# Antibody variants against an antibiotic biosynthesis monooxygenase

The starting design was an antibody Fv that sat against helices and neighbouring strands of its target, an antibiotic biosynthesis monooxygenase (modular protein) from Burkholderiaceae.

Starting design: VH: QVQLVQSGAEVKKPGASVKVSCKAFGYNFTYDYIHWVRQAPGQGLEWVGWINLAKETTKYAQKFQGRVTMTRDTSISTAYMELSRLRSDDTAVYYCAREAEPNFRWWLDVWGQGTMVTVSS VL: DIQMTQSPSSVSASVGDRVTIACRASQDISSYLNWYQQRPGKAPQLLIYAASNLQSGVPSRFSGSGSGTDFTLTINSLQPEDFATYYCQQDFTLSATFGGGTKLEIK

Target: MRGIVAKIKVKEGREAEFEVLANGLVTESRREAGCLSYDLWRSDEAREYVFIERYGDEAAAQAHVKSDHYRRIGRQMGALMDGVPTVFRLALLESDAGVATADQVHVSDGYNDSARAMLVARWLNHFGVDDARRLDLGTLGAIQQYVENGVPPPERAA

Predicted structure:
């Protein structure tokens, strides 16, 4: 199982336009045969968005980044970005602990979407997601479970 | 090591066709976009088009519409460009190049060595 | 289609000189600009991507700048191996349009 986490800062005043394009990318990416989940999150940091993506294997992850919709929509999104995105490419470490299949993992709809996005961002910051080589797919799966259950990261000492 | 190795030089007469091959080594070829770029003697680089190796879909520069065909054979990790109804101004080195796409960018990171196609009567 | 215009078409310079090469796009391409170096008889090689980012293994004497429509490639303290032809290329659209090239010759 492979994952991608992309943390993106957007140019000031371009957030609404970015969200339209990014949601289009979500829609098309979820139709990919090897895409297990593909979610766009708004961070509690200003103008910051996070994609959290899961694929059955490396071939599926490659099919995504090589897809027509990624190449087309990604160019339009990239024009709205403030700097270079932070992208983490992940491989699941084998574990018996609690990793759900795609059909067992679901994000509830409704009024909590902003709270879930904020929890994703807080968990990524907790694990120091400034270096893609340090975050594994097991940790990504745990973040998705924590966010789905509304569990915040431990508070840092002040 | 990632490499693209092209077929050898060709000499053709006006009105003929040429088919240039581009064989990939050292990576999984299946999902790539392969671009073709030509360079006439003493001239700049001119984009011809690309092929999506997974779906065999293509995009050609308008100048080449109706004369160029790009194909592939994934069983031997090879892309092809065929140019028909050759003219003397088609004399050029033809390059294949792999499209990279790591972070919302699409540059050509690996180039073949080029194939000289000479069209003369 | 996006037109890419390079200037100058050629430049003569000496080892140790500083050279600046310009590239202009016919429309706003954000930072979707790549620079390639082509030595005589060789295939082009990527030098700079996304307007200003050096490819791995490229010496720090090379730098790129610009966004929108106007871009520059700068070479500080020319070395003998830098005498080559330089091309800009846009990847803002699905067509990989190149500039006309700038030939850098030894004086």
């Amino acid at each position: 199982m492979r994952g991608i986490v992309a943390k993106i800062k957007v140019k000031e005043g371009r957030e609404a336009e970015f969200e339209v394009l990014a949601n289009g990318l979500v829609t098309e990416s979820r139709r990919e045969a090897g895409c297990l989940s593909y979610d766009l999150w708004r961070s509690d940091e200003a103008r910051e968005y996070v994609f959290i993506e899961r694929y059955g294997d490396e071939a599926a992850a490659q099919a995504h980044v090589k897809s027509d919709h990624y190449r087309r929509i990604g160019r339009q999104m990239g024009a709205l970005m403030d700097g270079v995105p932070t992208v983490f490419r992940l491989a699941l470490l084998e574990s018996d602990a609690g990793v759900a299949t795609a059909d067992q993992v679901h994000v509830s709809d409704g009024y909590n979407d902003s709270a879930r996005a904020m929890l994703v961002a807080r968990w990524l910051n907790h694990f120091g997601v400034d270096d893609a080589r340090r975050l594994d797919l097991g940790t990504l799966g745990a973040i998705q479970q924590y966010v789905e259950n509304g569990v915040p990261p431990p508070e840092r000492a002040a | 090591q990632v490499q693209l190795v092209q077929s050898g030089a060709e000499v053709k007469k006006p009105g003929a066709s040429v088919k240039v091959s581009c064989k990939a080594f050292g990576y999984n070829f299946t999902y790539d976009y392969i671009h073709w770029v030509r360079q006439a003697p003493g001239q700049g680089l001119e984009w011809v088009g690309w092929i999506n190796l997974a779906k065999e879909t293509t995009k050609y520069a308008q100048k080449f519409q109706g004369r160029v065909t790009m194909t592939r054979d994934t069983s031997i990790s090879t892309a092809y460009m065929e140019l028909s109804r050759l003219r003397s101004d088609d004399t050029a080195v033809y390059y294949c190049a792999r499209e990279a796409e790591p972070n919302f960018r699409w540059w050509l990171d690996v180039w073949g060595q080029g194939t000289m196609v000479t069209v003369s009567s | 289609d996006i037109q890419m215009t390079q200037s100058p078409s050629s430049v003569s310079a000496s080892v140790g000189d500083r050279v600046t090469i310009a590239c202009r796009a016919s429309q706003d391409i954000s930072s979707y600009l790549n620079w390639y170096q082509q030595r005589p008889g060789k295939a082009p090689q990527l030098l700079i991507y996304a307007a200003s980012n050096l490819q791995s293994g490229v010496p720090s004497r090379f730098s790129g700048s610009g966004s929108g429509t106007d871009f520059t490639l700068t070479i500080n303290s020319l070395q003998p191996e830098d005498f080559a032809t330089y091309y800009c290329q846009q990847d803002f659209t699905l067509s990989a349009t190149f500039g006309g090239g700038t030939k850098l010759e030894i004086k």

Every structure and outcome here was computed rather than measured. Antibody residues carry H: or L: for the heavy or light chain and are numbered sequentially along each; target residues have no prefix.

In CDR-H3, H:F104 lay among I8, Y70, G74, M77, M81 and P85, while H:W106 rested against Y70, R71, G74 and R75. H:D32 formed a salt bridge with K66, and H:E99 with R71. The light chain met the helical stretch from R71 to A79. Each design was made from, and compared with, the best so far, which we will call the current lead.

1. For H:Y33→F/H:F104→W, the call was that predicted binding went down. H:Y33 had leaned on R71, and H:F104 had occupied a largely hydrophobic pocket. The new complex could not be modelled reliably, so we cannot say whether the missing hydroxyl, the bulkier ring or both were responsible. Neither edit was kept.

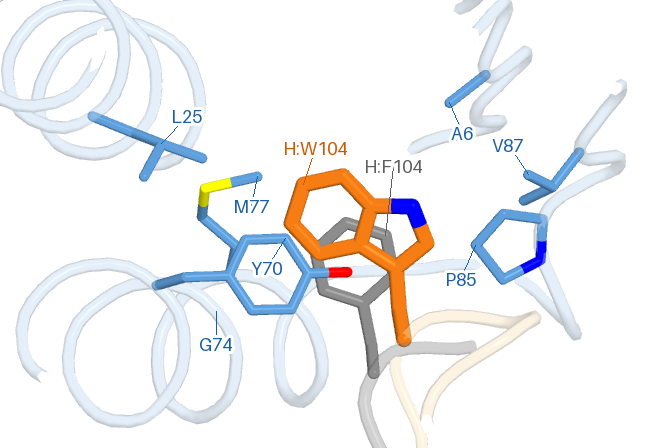
H:F104→W, with the old side chain in gray, the new one in orange and target residues, including L25, Y70 and M77, in blue. Here and below, any dashes link polar atoms that lie close in one sampled model; the text goes by what most predictions agree on, which may be fewer bonds.

2. With H:Y33→G in place, the antibody was expected to bind far worse. Glycine removed the ring that had rested on R71, and no dependable pose emerged. Lost packing or a more flexible CDR-H1 could account for this. The starting design remained the current lead.

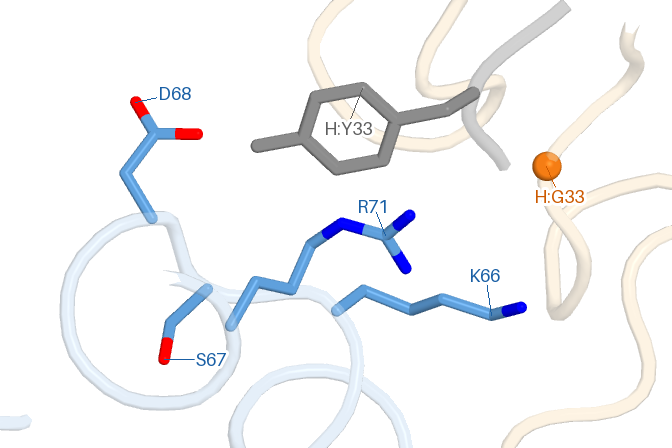
H:Y33→G beside target K66, D68 and R71.

3. For L:S52→N, the predicted outcome was essentially no change in affinity. Neither side chain made lasting contact with the target from this CDR-L2 position, so exchanging small polar groups probably mattered little. The edit was not carried forward.

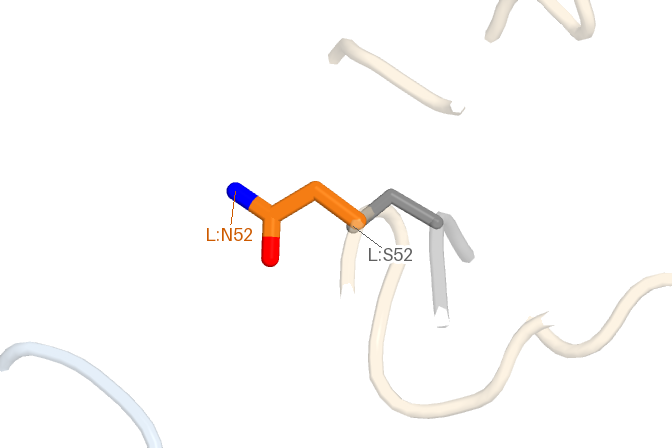
L:S52→N, with no target residue near enough to be drawn.

4. The call on H:E101→I/L:Y32→P was a large drop in predicted binding. H:E101 had touched V65, while L:Y32 had lain along R75, G78 and A79 and hydrogen-bonded to the R75 backbone. Proline offers neither an aromatic ring nor a hydroxyl, making it a reasonable suspect, but the new pose was uncertain and the edits came together. Both were dropped.

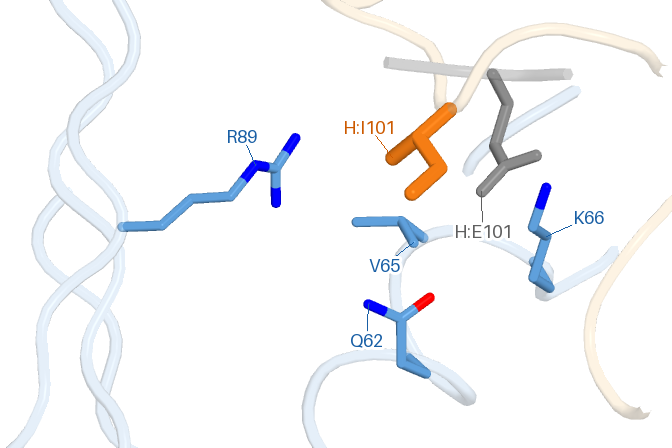
H:E101→I near target Q62, V65, K66 and R89.

5. Carrying H:D32→N/H:F104→W, the antibody was predicted to bind far worse. Neutral asparagine could not preserve the salt bridge to K66, and tryptophan may have crowded the pocket around M77. Without a trustworthy structure or either edit alone, both explanations remained conjecture. The current lead stood.

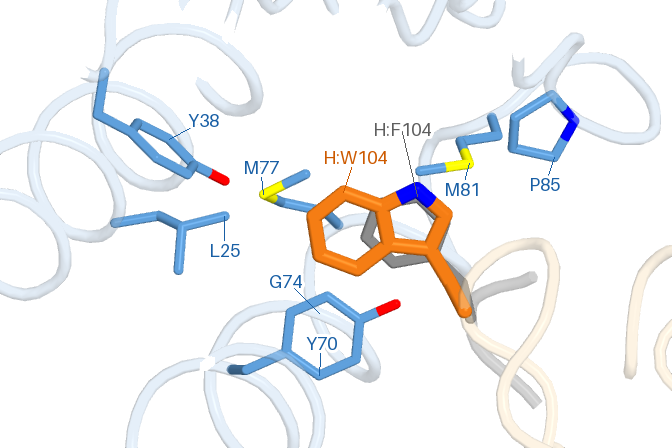
H:F104→W among target L25, Y38, Y70, M77 and M81.

6. For H:R105→F, the predicted outcome was a gain of affinity. Arginine had only grazed G78, whereas phenylalanine settled against V84 and P85, a nonpolar loop surface that plausibly suited its ring. Elsewhere, H:Y33 gained a hydrogen bond to R71 and L:D91 a salt bridge with R75, while L:T93 lost its backbone hydrogen bond to R75. This design became the current lead.

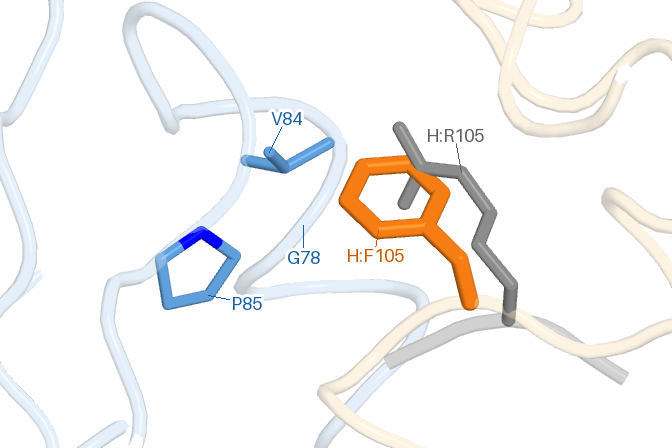
H:R105→F beside target G78, V84 and P85.

7. On L:D91→W, the call was that predicted binding fell. This CDR-L3 position kept its backbone hydrogen bond to R75 but traded the salt bridge for packing against that arginine. H:Y33 also lost its hydrogen bond to R71. A complementary charge apparently served better than bulk, and aspartate stayed.

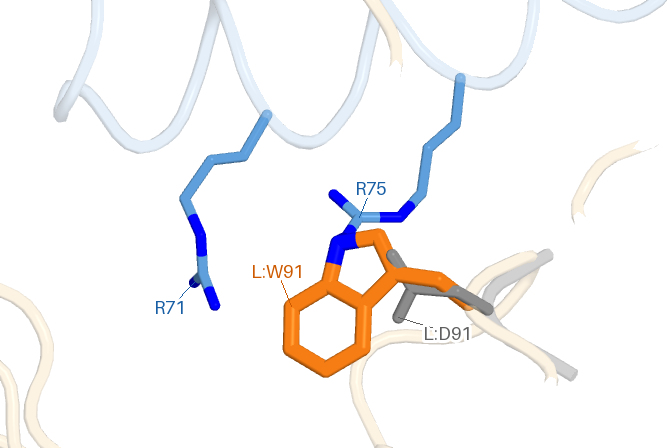
L:D91→W with target R71 and R75.

8. With H:E101→N/L:S30→Q in place, the modelled antibody plausibly bound worse. In the current lead, H:E101 formed a salt bridge with R89; asparagine instead hydrogen-bonded to K66 and the V65 backbone. L:Q30 retained the contact with A79 and added a hydrogen bond to K11, and L:Y49 picked up V84. These additions may not have repaid the lost charge pair, though neither edit was isolated. Both were set aside.

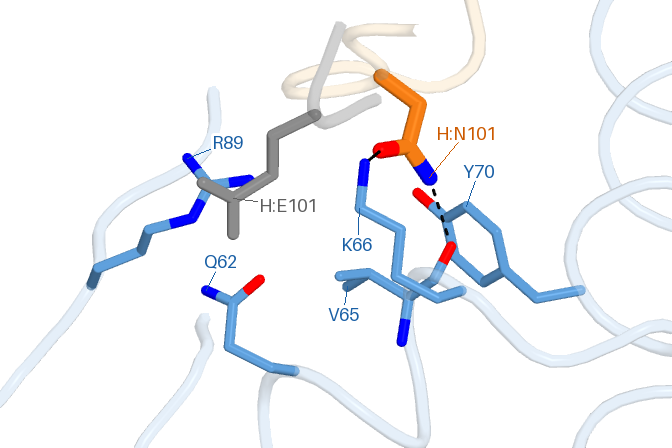
H:E101→N near target V65, K66 and R89.

9. For H:W106→Y, the predicted outcome was a large loss of affinity. Tyrosine still reached R71 and R75 but no longer covered Y70 and G74. Contacts shifted both ways elsewhere: H:F105 gained G78, for example, while H:Y33 lost its hydrogen bond to R71. The broader indole seemed to fit this helical surface better, and tryptophan was retained.

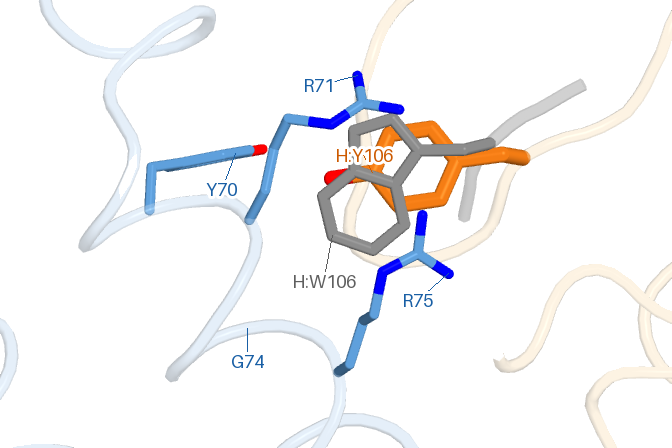
H:W106→Y against target Y70, R71, G74 and R75.

10. The call for H:F105→M was weaker predicted binding. Where phenylalanine had lain against V84 and P85, methionine merely brushed P85. Hydrophobicity alone appeared insufficient, perhaps because a flexible chain covered this patch less well than a flat ring. The current lead was unchanged.

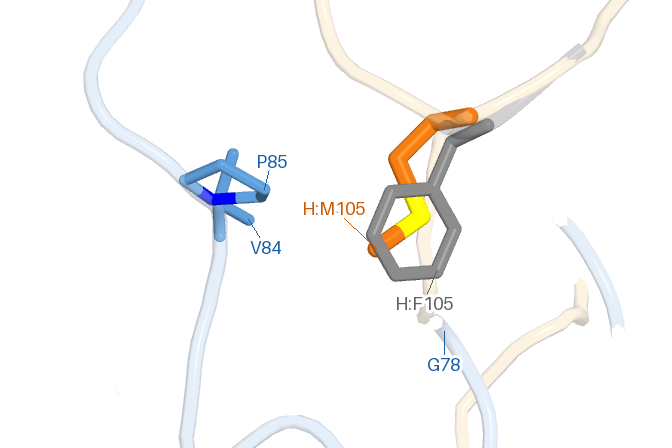
H:F105→M beside target G78, V84 and P85.

11. With H:E56→G/L:N53→K, the antibody was expected to bind better. Neither residue at H:56, in CDR-H2, engaged the target consistently. In CDR-L2, lysine rested on V84, which asparagine had hardly reached. Its long aliphatic stem may have helped, but the credit belongs to the pair. Both edits were carried into the current lead.

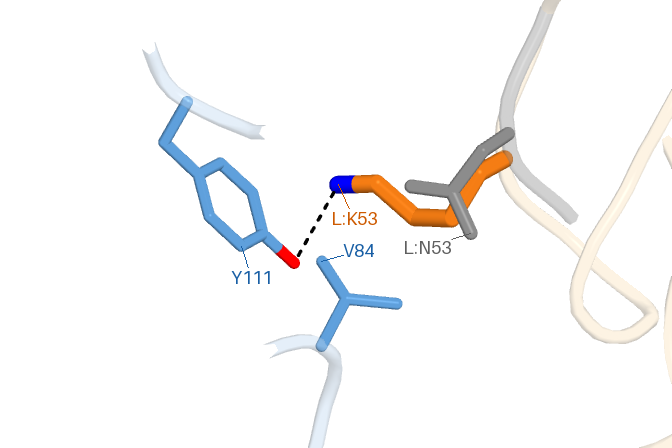
L:N53→K with target V84 and Y111.

12. For H:E101→M/L:D91→G, the prediction was a large loss of affinity. H:E101 had hydrogen-bonded to Q62 and paired with R89, and L:D91 had paired with R75. Removing both carboxylates probably cost important charge complementarity, although the new arrangement was too uncertain to inspect. Neither edit went forward.

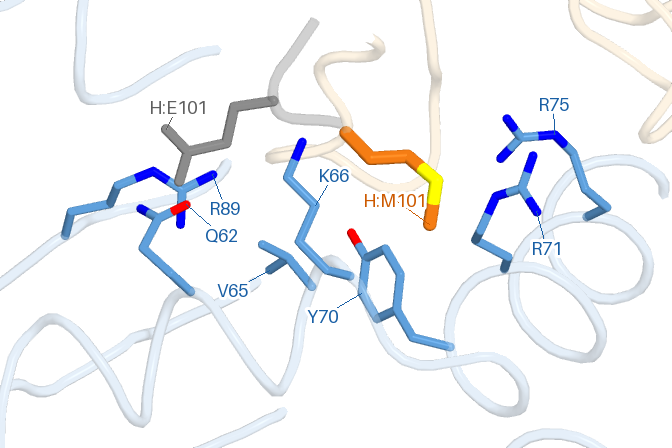
H:E101→M near target Q62, V65, K66 and R89.

13. On H:Y31→H, the call was that predicted binding stayed about level. The smaller ring kept its contacts with Q62, A63 and K66 but let go of A59, while L:Y32 gained a hydrogen bond to the R75 backbone. This CDR-H1 site seemed to accept either ring, and the current lead kept tyrosine.

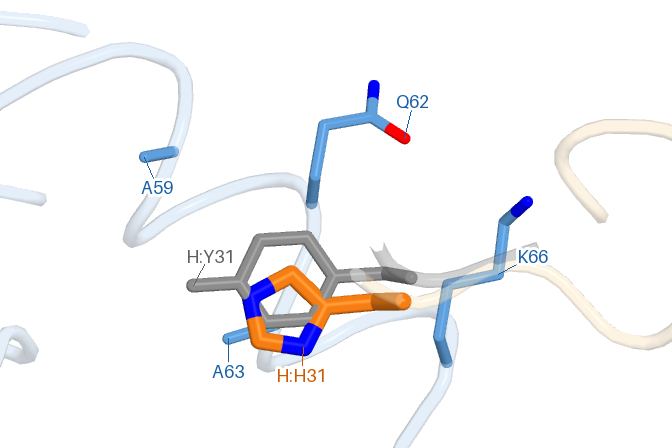
H:Y31→H along target A59, Q62, A63 and K66.

14. With H:P102→Y/H:F105→R in place, the antibody was expected to bind about as well. Proline had contacted V65 and Y70 and made a backbone hydrogen bond to R89; tyrosine leaned on R89 instead. Arginine at H:105 only skimmed V84. H:E101 gained contacts with V65 and Y70, while the light chain lost some, including the L:D91 salt bridge. Since arginine had earlier fared worse than phenylalanine, H:Y102 may have compensated. The pair was not adopted.

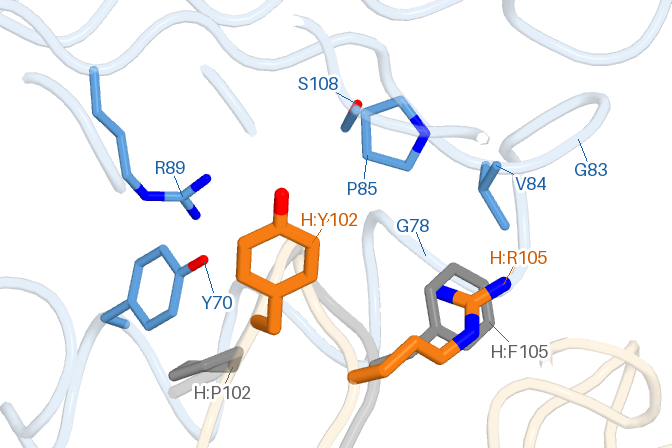
H:P102→Y/H:F105→R with target Y70, V84, P85 and R89.

15. For H:F104→Y, the predicted outcome was a large gain of affinity. Tyrosine preserved the packing against I8, Y70, G74, M77, M81 and P85, along with the backbone hydrogen bond to Y70, and also reached L25. It may have filled the pocket more completely. No hydrogen bond appeared for its hydroxyl, so the contacts only partly explained the size of the gain. This design became the current lead.

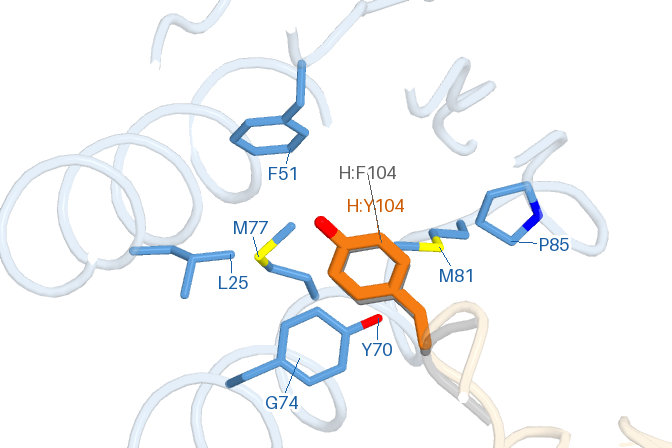
H:F104→Y among target L25, F51, Y70, M77 and M81.

16. The call on H:F105→W was a steep fall in predicted binding. Tryptophan contacted V84 and P85, as phenylalanine had. Elsewhere, H:Y31 lost its packing against Q62 and H:E101 against R89, while H:E99 gained a backbone hydrogen bond to K66. The larger ring may have nudged the loop, but these changes did not clearly explain so large an effect. Phenylalanine stayed.

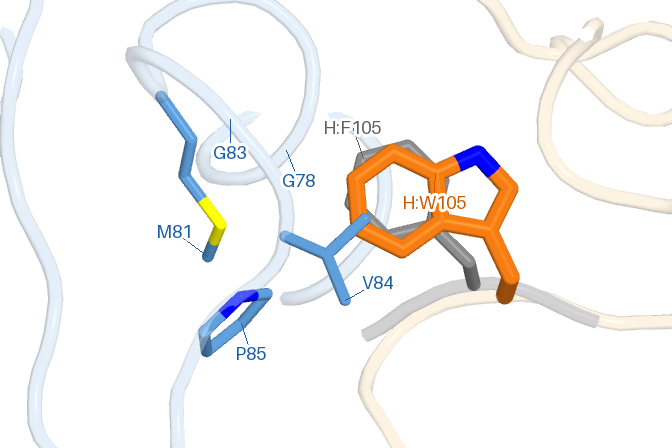
H:F105→W beside target M81, G83, V84 and P85.

17. With L:L94→R in place, the modelled antibody plausibly bound worse. Leucine had rested against R71 and R75. Arginine kept those contacts, added R72 and formed a salt bridge with D68, but it brought positive charge close to R71 and R75, and H:K55 lost its own bridge to D68. Repulsion probably outweighed what amounted to an exchange of salt bridges. The edit was dropped.

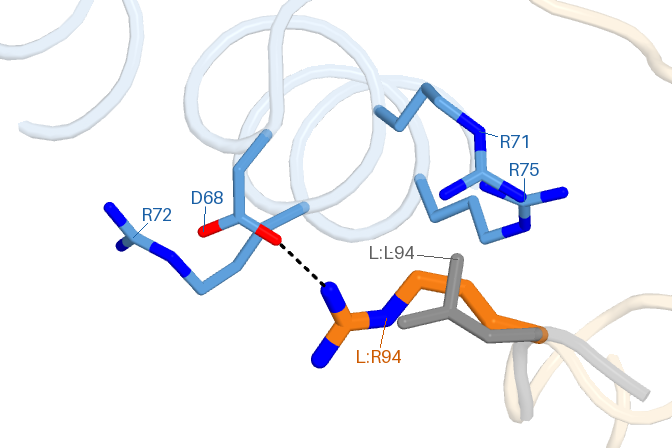
L:L94→R near target D68, R71, R72 and R75.

The best overall was design 15, which carried H:E56→G/H:F104→Y/H:R105→F/L:N53→K and was predicted to bind far better than the start, with a confidently modelled interface.

Final design: VH: QVQLVQSGAEVKKPGASVKVSCKAFGYNFTYDYIHWVRQAPGQGLEWVGWINLAKGTTKYAQKFQGRVTMTRDTSISTAYMELSRLRSDDTAVYYCAREAEPNYFWWLDVWGQGTMVTVSS VL: DIQMTQSPSSVSASVGDRVTIACRASQDISSYLNWYQQRPGKAPQLLIYAASKLQSGVPSRFSGSGSGTDFTLTINSLQPEDFATYYCQQDFTLSATFGGGTKLEIK

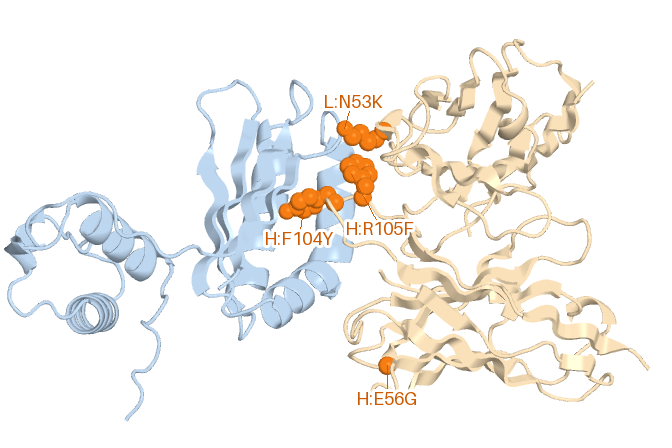
The whole final complex, with the target in pale blue, the antibody in pale orange and side chains that differ from the start as orange spheres.

So what did this target want from a binder? Above all, the predictions favored a run of well-fitted aromatic side chains in CDR-H3: tyrosine at H:104 in the pocket reaching L25, phenylalanine at H:105 on V84 and P85, and tryptophan at H:106 across the helical surface from Y70 to R75.

Around that core, they favored acidic residues facing the target's basic ones: H:D32 with K66, H:E99 with R71, H:E101 with R89 and L:D91 with R75. Of these, only L:D91 was edited alone, and H:E99 was never varied. They also favored tyrosine at H:33 and uncharged leucine at L:94 against the target's arginines. Support for tyrosine at L:32, and for lysine at L:53 with glycine at H:56, came only from paired edits.

The predictions argued against removing those acids, stripping the ring from H:33, shrinking H:106 to tyrosine, placing methionine or tryptophan at H:105, or adding positive charge beside R71 and R75. Tryptophan at H:104 also looked unpromising, though it was never tried alone.